Biochemist: The target is chromosome segregation protein ParM.

Target sequence: MNKKNRLSKNQKDALFILALLESKNKTNPVAVTKVRSMVESTRAGVLDPSNFRKGIHMLASRGLIEVGRYKDLSLAMKLTSLGRHDAAKIYRERTGEQLDIKNTEDEQITIFDNKEGLHHDI

Starting nanobody sequence: EVQLVESGGGLVQPGGSLRLSCAASGYTSSISTMGWYRQAPGKGREFVAAINRGGATDYADSVKGRFTISRDNSKNTVYLQMNSLRAEDTAVYYCAATGESNIFTYYWGQGTQVTVSS

Predicted starting complex, target first:
């Protein structure tokens, strides 16, 4: 996907919310309606549900998120690796802080972590 | 393990109607929802309509009021009735199903061409 595509304000806000949730160690899929509610809370305003949902589908077509459907047809979303980079940029622009994007590396084996073993020579 | 076969595509004039069918076979008890997506030349795949086991439906705004998704519980088949067709509805239409165990896992049919042209 070409990086020259412009994101709408709703799309940027959705990515920001997903980044915020990941910064709080929540990488599980999130209901689209919950993300919309959180965006509404940050703006103290009401969003058009249909327009918001259209923006979410467009994020998915660009490969920035994945969209799934629960049994009741409600939509769920989560960041892709590509989308996480865009979300991290937005997070820094709005908060001045770097997002820790080590979620995909949570289980990275680090020599300094105890791998256990009563045998130090392993 | 799940197979989806679309039928019913074709050439139709603007303002016309067309009915698509999608038959599911294989381990159909693993299917949670079914629906339709479409892909026009040079564009990404676009959501059109979805239906769950209970018969609840969802539609893209661009097709509301013109398209109707339905299902025949006895045949594991979903239908898309397309009315008031427009040139911009021209696309390959794909049947899709989602699994119960992973809502991001999609099964896809081969697609059926719909062309709206005078």
């Amino acid at each position: 996907m070409n990086k020259k595509n412009r994101l709408s304000k709703n799309q940027k806000d959705a990515l920001f919310i997903l980044a915020l949730l990941e910064s709080k160690n929540k990488t599980n899929p999130v209901a689209v309606t919950k993300v919309r509610s959180m965006v509404e809370s940050t703006r103290a305003g009401v969003l058009d549900p249909s327009n918001f949902r259209k923006g979410i589908h467009m994020l998915a077509s660009r490969g920035l998120i994945e969209v799934g459907r629960y049994k009741d047809l409600s939509l769920a979303m989560k960041l892709t690796s590509l989308g996480r980079h865009d979300a991290a940029k937005i997070y820094r622009e709005r908060t001045g802080e770097q997002l820790d994007i080590k979620n995909t590396e949570d289980e990275q084996i680090t020599i300094f972590d105890n791998k256990e073993g009563l045998h130090h020579d392993i | 393990e799940v197979q989806l076969v679309e039928s019913g595509g074709g050439l139709v004039q603007p303002g016309g109607s067309l009915r698509l069918s999608c038959a599911a076979s294989g381990y159909t008890s693993s299917i949670s929802t079914m629906g339709w997506y479409r892909q026009a030349p040079g564009k990404g795949r676009e959501f059109v309509a979805a239906i769950n086991r209970g018969g609840a439906t969802d539609y893209a705004d661009s097709v509301k009021g013109r398209f109707t998704i339905s299902r025949d519980n006895s045949k594991n088949t979903v239908y898309l009735q397309m009315n008031s067709l427009r040139a911009e509805d021209t696309a390959v239409y794909y049947c899709a199903a989602t699994g119960e165990s992973n809502i991001f896992t999609y099964y896809w049919g081969q697609g059926t061409q719909v062309t709206v042209s005078s």

Structural biologist: Every structure and every change in binding here is predicted by a computational model, not measured.

Biochemist: What does p.Asp58Ser do in the binder's CDR2?

Structural biologist: Predicted affinity decreases sharply. Asp58 forms a salt bridge with the target's Arg69, which a short, neutral serine cannot replace. The mutant has no reliable pose, so blaming the lost charge is an inference.

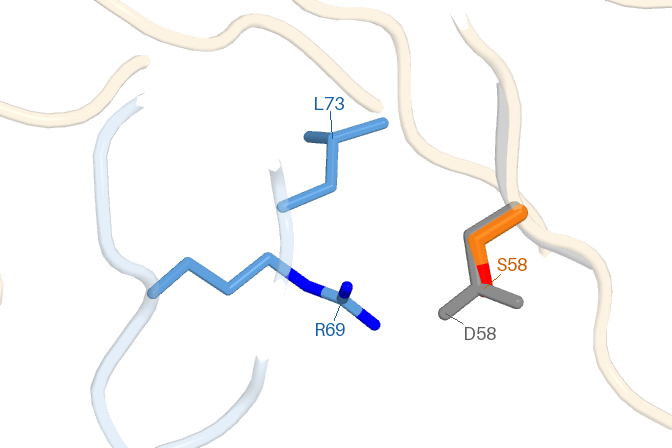
The p.Asp58Ser mutant overlaid on the earlier pose, with the old side chain gray, the new one orange, and target Arg69 and Leu73 blue. These views use one predicted model apiece and draw its polar contacts as dashes; the text follows the consensus of the predictions, so the two can differ.

Biochemist: And p.Asp58His/p.Phe104Tyr?

Structural biologist: It is strongly disfavored by the calculation. Histidine removes the negative charge, while tyrosine adds a hydroxyl to a CDR3 ring lying against target Pro29, Glu66, Val67, Gly68, Ala76 and Lys78. The new contacts are uncertain, and either mutation could be responsible.

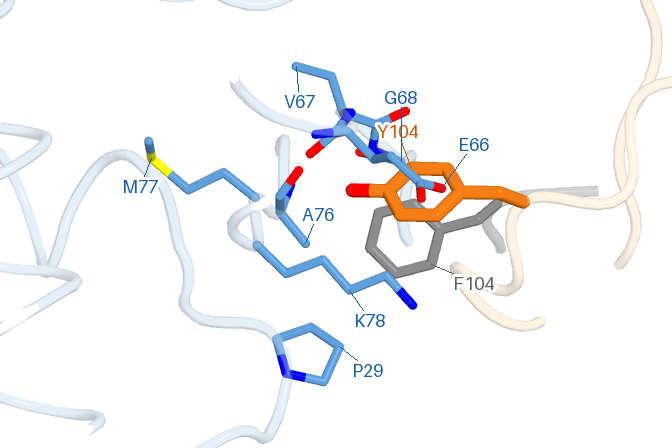
The p.Phe104Tyr mutation overlaid on the earlier pose, near target Pro29, Glu66 and Lys78.

Biochemist: What about p.Asn52Ser/p.Asp58Tyr?

Structural biologist: That comes out far behind in the prediction, with no dependable placement. Binder Asn52 originally hydrogen-bonds to the backbone of target Lys71 and touches Leu73. Serine may not reach as far, but losing Asp58 could be enough.

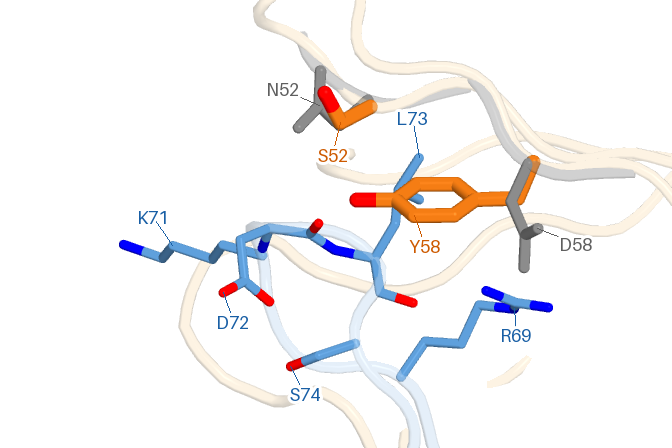
The p.Asn52Ser/p.Asp58Tyr mutant overlaid on the earlier pose, near target Arg69, Lys71 and Leu73.

Biochemist: How does p.Asn52Asp/p.Phe104Val fare?

Structural biologist: Computed binding goes down steeply. Aspartate lacks asparagine's hydrogen-bond donor, and valine offers much less surface than phenylalanine to the patch around target Pro29. Both are plausible costs, though there is no trustworthy pose to check.

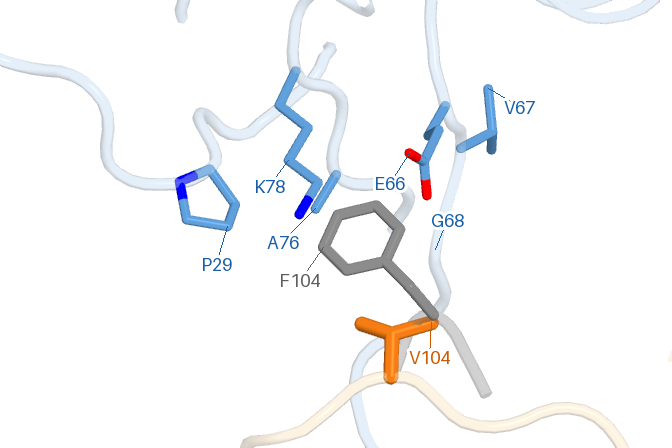
The p.Phe104Val mutation overlaid on the earlier pose, near target Pro29, Val67 and Gly68.

Biochemist: And p.Ala56Asp/p.Phe104Arg?

Structural biologist: The pair is predicted to be very damaging. Binder Ala56 only grazes target Leu73, whereas Phe104 packs broadly. Both become charged, and pulling a charge away from water may be costly here. The pose is uncertain, and the two effects cannot be separated.

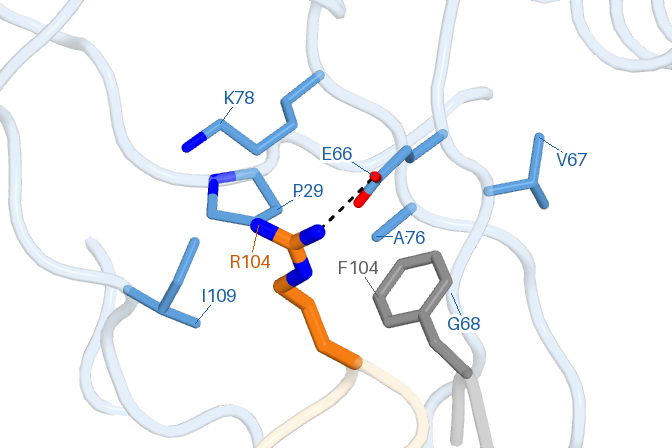
The p.Phe104Arg mutation with target Pro29, Glu66 and Lys78.

Biochemist: What happens with p.Asn52Ala?

Structural biologist: It is predicted to be tolerated, with about the same binding, so the starting design remains the running best. Alanine still touches target Leu73, but the hydrogen bond to target Lys71 disappears, as does binder Glu100's contact with that lysine. Both interactions seem dispensable in this background.

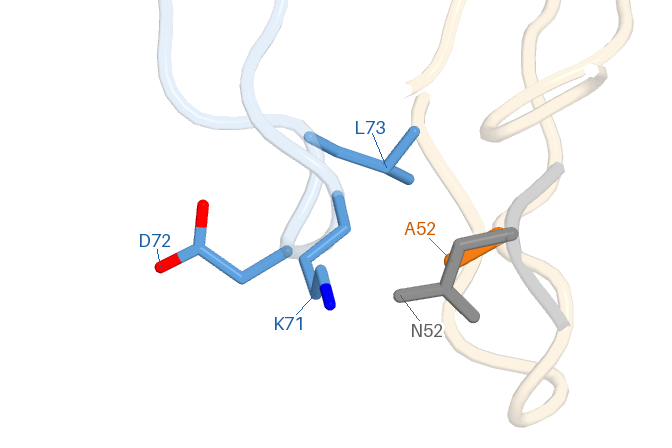
The p.Asn52Ala mutation with target Lys71, Asp72 and Leu73.

Biochemist: How about p.Asn52Gly/p.Asp58Tyr?

Structural biologist: Predicted affinity decreases greatly, and no convincing pose emerges. Glycine removes the side chain that meets target Leu73, and tyrosine cannot form a salt bridge with target Arg69. The result fits the earlier replacements of Asp58, although glycine's flexibility may contribute.

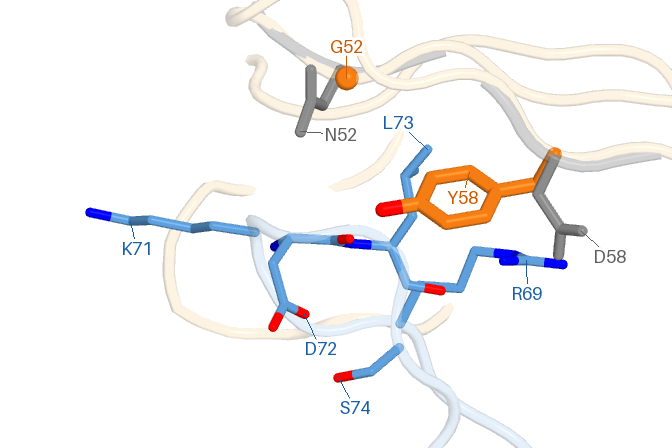
The p.Asn52Gly/p.Asp58Tyr mutant overlaid on the earlier pose, near target Arg69, Lys71 and Leu73.

Biochemist: And p.Asn52Trp?

Structural biologist: This mutant is heavily disfavored by the calculation and cannot be placed with confidence. Since alanine gives up the hydrogen bond without penalty, size is the likelier problem: tryptophan may not fit against the target loop around Lys71 and Asp72.

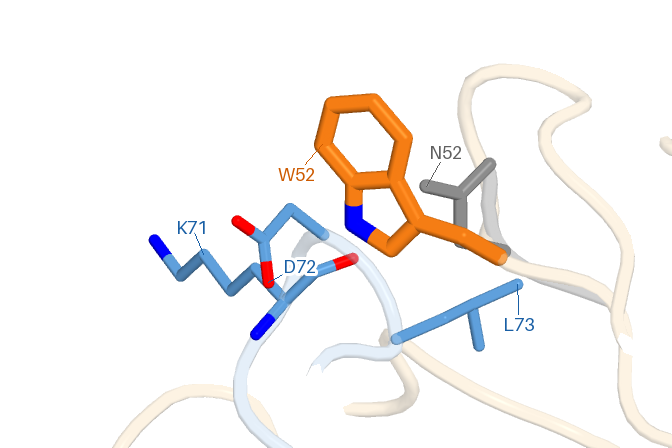
The p.Asn52Trp mutant overlaid on the earlier pose, near target Lys71, Asp72 and Leu73.

Biochemist: What does p.Asn52Trp/p.Glu100Gln give?

Structural biologist: Computed binding goes far down, again without a settled pose. Glutamine neutralizes the CDR3 glutamate resting against target Lys71. Tryptophan alone already produces a large drop, so this says little about position 100.

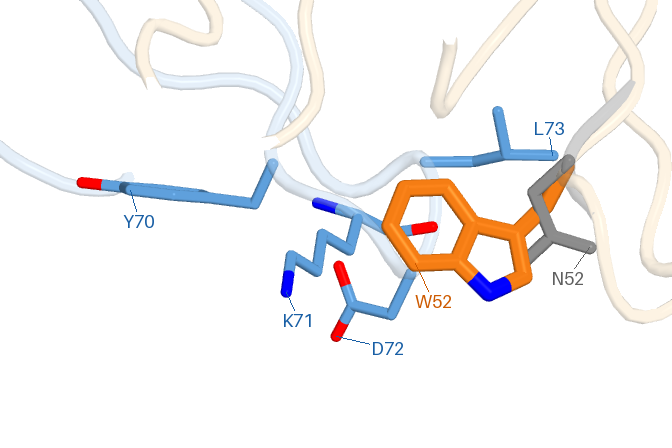
The p.Asn52Trp mutation overlaid on the earlier pose, near target Tyr70, Lys71 and Leu73.

Biochemist: What about p.Thr33Val/p.Ala56Lys?

Structural biologist: Predicted affinity increases, and this becomes the running best. In CDR1, valine swaps threonine's hydroxyl for a methyl, keeping the contact with target Leu73 and adding Arg69. In CDR2, the longer Lys56 packs against target Leu73, which alanine only brushes, and hydrogen-bonds to the backbone of Asp72. The binder also repositions, and neither mutation can take the credit alone.

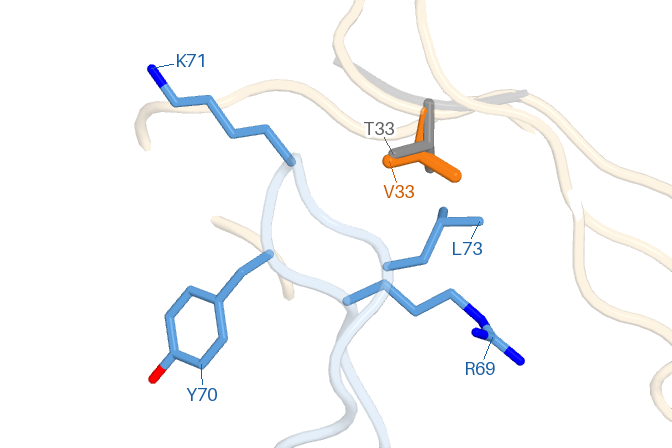
The p.Thr33Val mutation near target Arg69 and Leu73, with the old binder overlaid on the new pose.

Biochemist: On that background, what does p.Phe104Glu do?

Structural biologist: It comes out behind in the prediction. Glutamate keeps target Pro29 and forms a salt bridge with Lys78, but gives up the ring's other contacts. As the pose moves, binder Asp61 pairs with target Lys54, and binder Ile103 leaves target Gly68. Apparently the new charge pairs do not repay the lost packing.

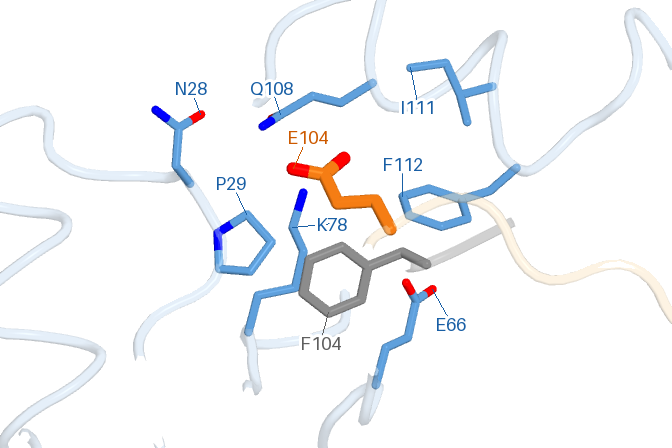
The p.Phe104Glu mutation with target Pro29, Glu66 and Lys78.

Biochemist: And p.Tyr107Phe?

Structural biologist: Computed binding is essentially unchanged, and the mutation is not kept. Neither ring makes a consistent target contact from this CDR3 position, which probably explains why removing the hydroxyl matters so little.

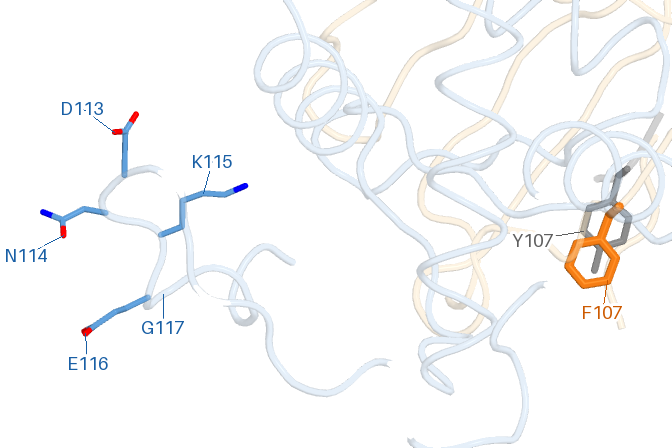
The p.Tyr107Phe mutation with target Asp113 through Gly117.

Biochemist: How does p.Tyr27Leu/p.Val33Leu fare?

Structural biologist: It is disfavored by the calculation. Binder position 27 has no lasting target contact either way. Leu33 retains target Arg69 and Leu73 and adds Lys71, but the pose changes. The larger side chain may displace the binder, or losing Tyr27 may reshape CDR1; the contacts don't settle it.

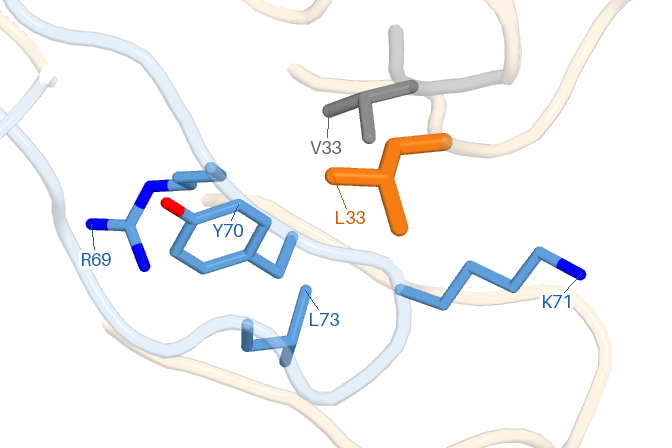
The p.Val33Leu mutation with target Arg69, Lys71 and Leu73.

Biochemist: What happens with p.Tyr106Arg?

Structural biologist: It is predicted to be advantageous and joins the running best. Tyrosine's hydrogen bond to the backbone of target Val67 is lost, and arginine finds no regular partner. Nearby, binder Phe104 loses a contact with target Met77, but binder Ile103 gains packing against target Pro29 and a backbone-to-backbone hydrogen bond with Arg69. The benefit may be indirect, with CDR3 settling better along the target strand.

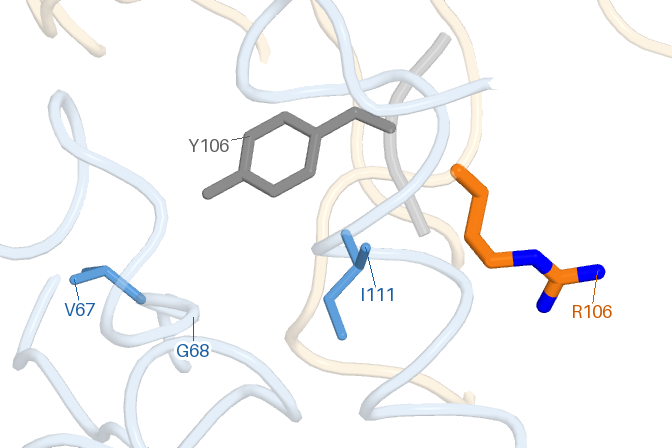
The p.Tyr106Arg mutation with target Val67, Gly68 and Ile111.

Biochemist: And p.Gly54Ser/p.Thr105Pro?

Structural biologist: This mutant comes out ahead in the prediction and becomes the running best. Binder position 54 has no stable target contact before or after, and Pro105 just skims target Val67, where threonine makes no persistent contact. That hardly explains the gain. Both mutations restrict backbone freedom, so one or both might steady the loops.

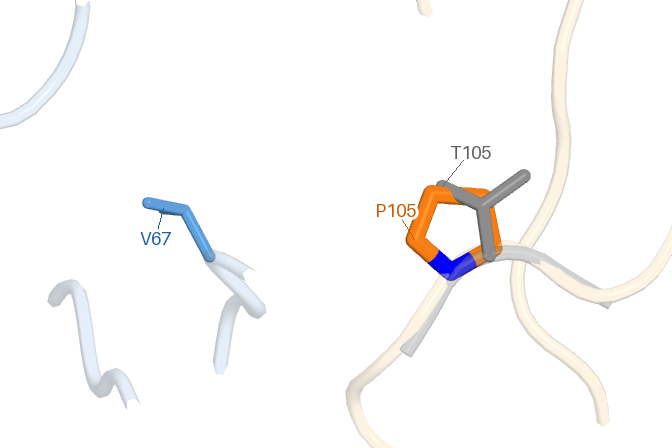
The p.Thr105Pro mutation near target Val67, with the old binder overlaid on the new pose.

Biochemist: What about p.Asn52Thr/p.Pro105Leu?

Structural biologist: Predicted affinity decreases sharply. In an altered pose, Thr52 keeps target Leu73 but loses the hydrogen bond to Lys71, and Leu105 loses the light touch on target Val67. Given the earlier tolerance of alanine, I suspect threonine's branched shape or the loss of proline's rigidity more than the missing bond.

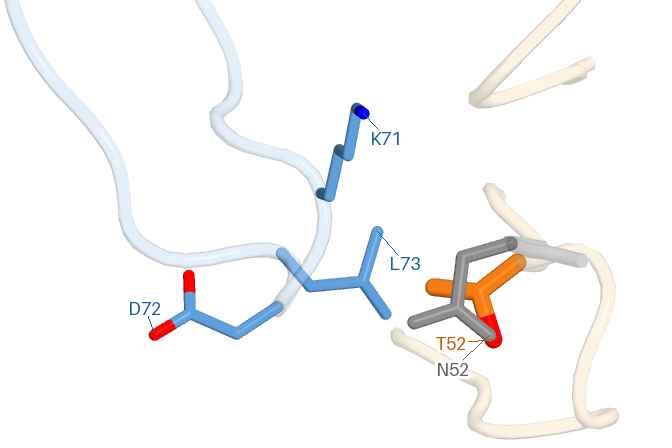
The p.Asn52Thr mutation with target Lys71, Asp72 and Leu73.

Biochemist: How about p.Tyr59Gln/p.Ile103His?

Structural biologist: It is predicted to be severely damaging. His103 keeps the backbone bond to target Arg69 and the contact with Tyr70, but loses Pro29 and Gly68 as the binder moves. Gln59 gives up a faint contact with target Arg53. A polar ring may fit this patch less well than isoleucine, though its effect is not isolated.

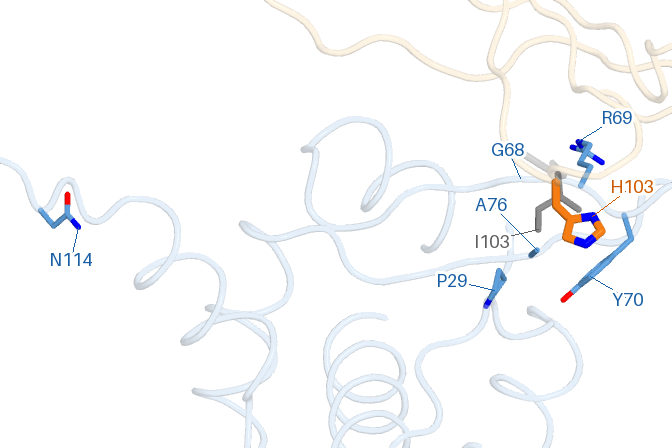
The p.Ile103His mutation with target Pro29, Gly68, Arg69 and Tyr70.

Biochemist: And p.Pro105Gly/p.Arg106Tyr?

Structural biologist: Computed binding goes down. Tyr106 recovers its hydrogen bond to target Val67, while binder Val33 and Phe104 regain target Arg69 and Met77, respectively. However, binder Ile103 loses target Pro29 and its backbone bond to Arg69. This mirrors p.Tyr106Arg, suggesting that the seating of Ile103 matters more, though a flexible glycine may also cost something.

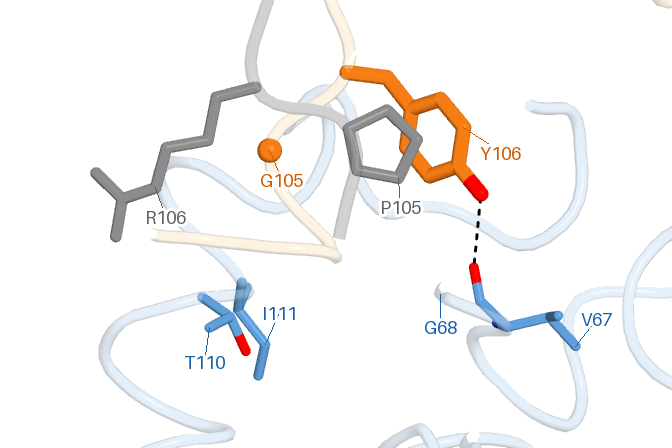
The p.Pro105Gly/p.Arg106Tyr mutant with target Val67, Gly68 and Ile111.

Biochemist: Which design is best overall?

Structural biologist: The one carrying p.Thr33Val/p.Gly54Ser/p.Ala56Lys/p.Thr105Pro/p.Tyr106Arg. It comes out far ahead of the start in the prediction, with a confidently modelled interface.

Its sequence: EVQLVESGGGLVQPGGSLRLSCAASGYTSSISVMGWYRQAPGKGREFVAAINRSGKTDYADSVKGRFTISRDNSKNTVYLQMNSLRAEDTAVYYCAATGESNIFPRYWGQGTQVTVSS

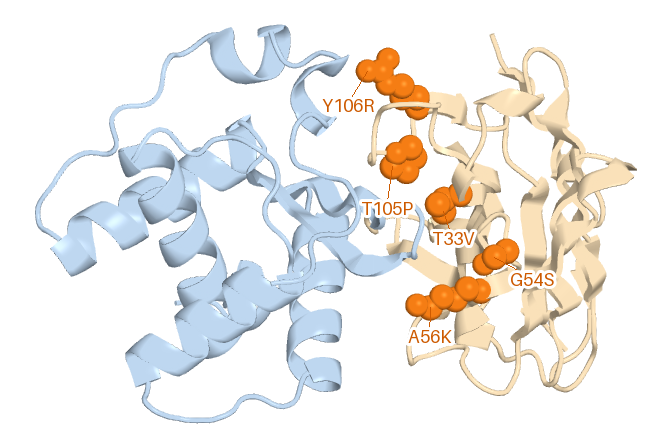
The final complex, with the target pale blue, the binder pale orange, and side chains that differ from the start as orange spheres.

Biochemist: So what does this target want from a binder?

Structural biologist: The predictions favor a binder that covers the target stretch from Glu66 to Leu73, together with Pro29. In CDR3, that means hydrophobic Ile103 and aromatic Phe104, with the backbone of Ile103 bonded to target Arg69. Arginine is preferred to tyrosine at 106, perhaps because it permits that arrangement. In CDR2, they favor the negative charge of Asp58, which pairs with target Arg53 and Arg69 in the final model, while binder Phe47 and Ala50 also lie against Arg69.

Around target Leu73, they favor Val33 and Lys56 as a pair, plus a compact residue at 52, either asparagine or, in the starting background, alanine. Ser54 and Pro105 are likewise supported only together. They argue against removing the charge at 58, putting tryptophan at 52, or trading the broad packing of Phe104 for a salt bridge.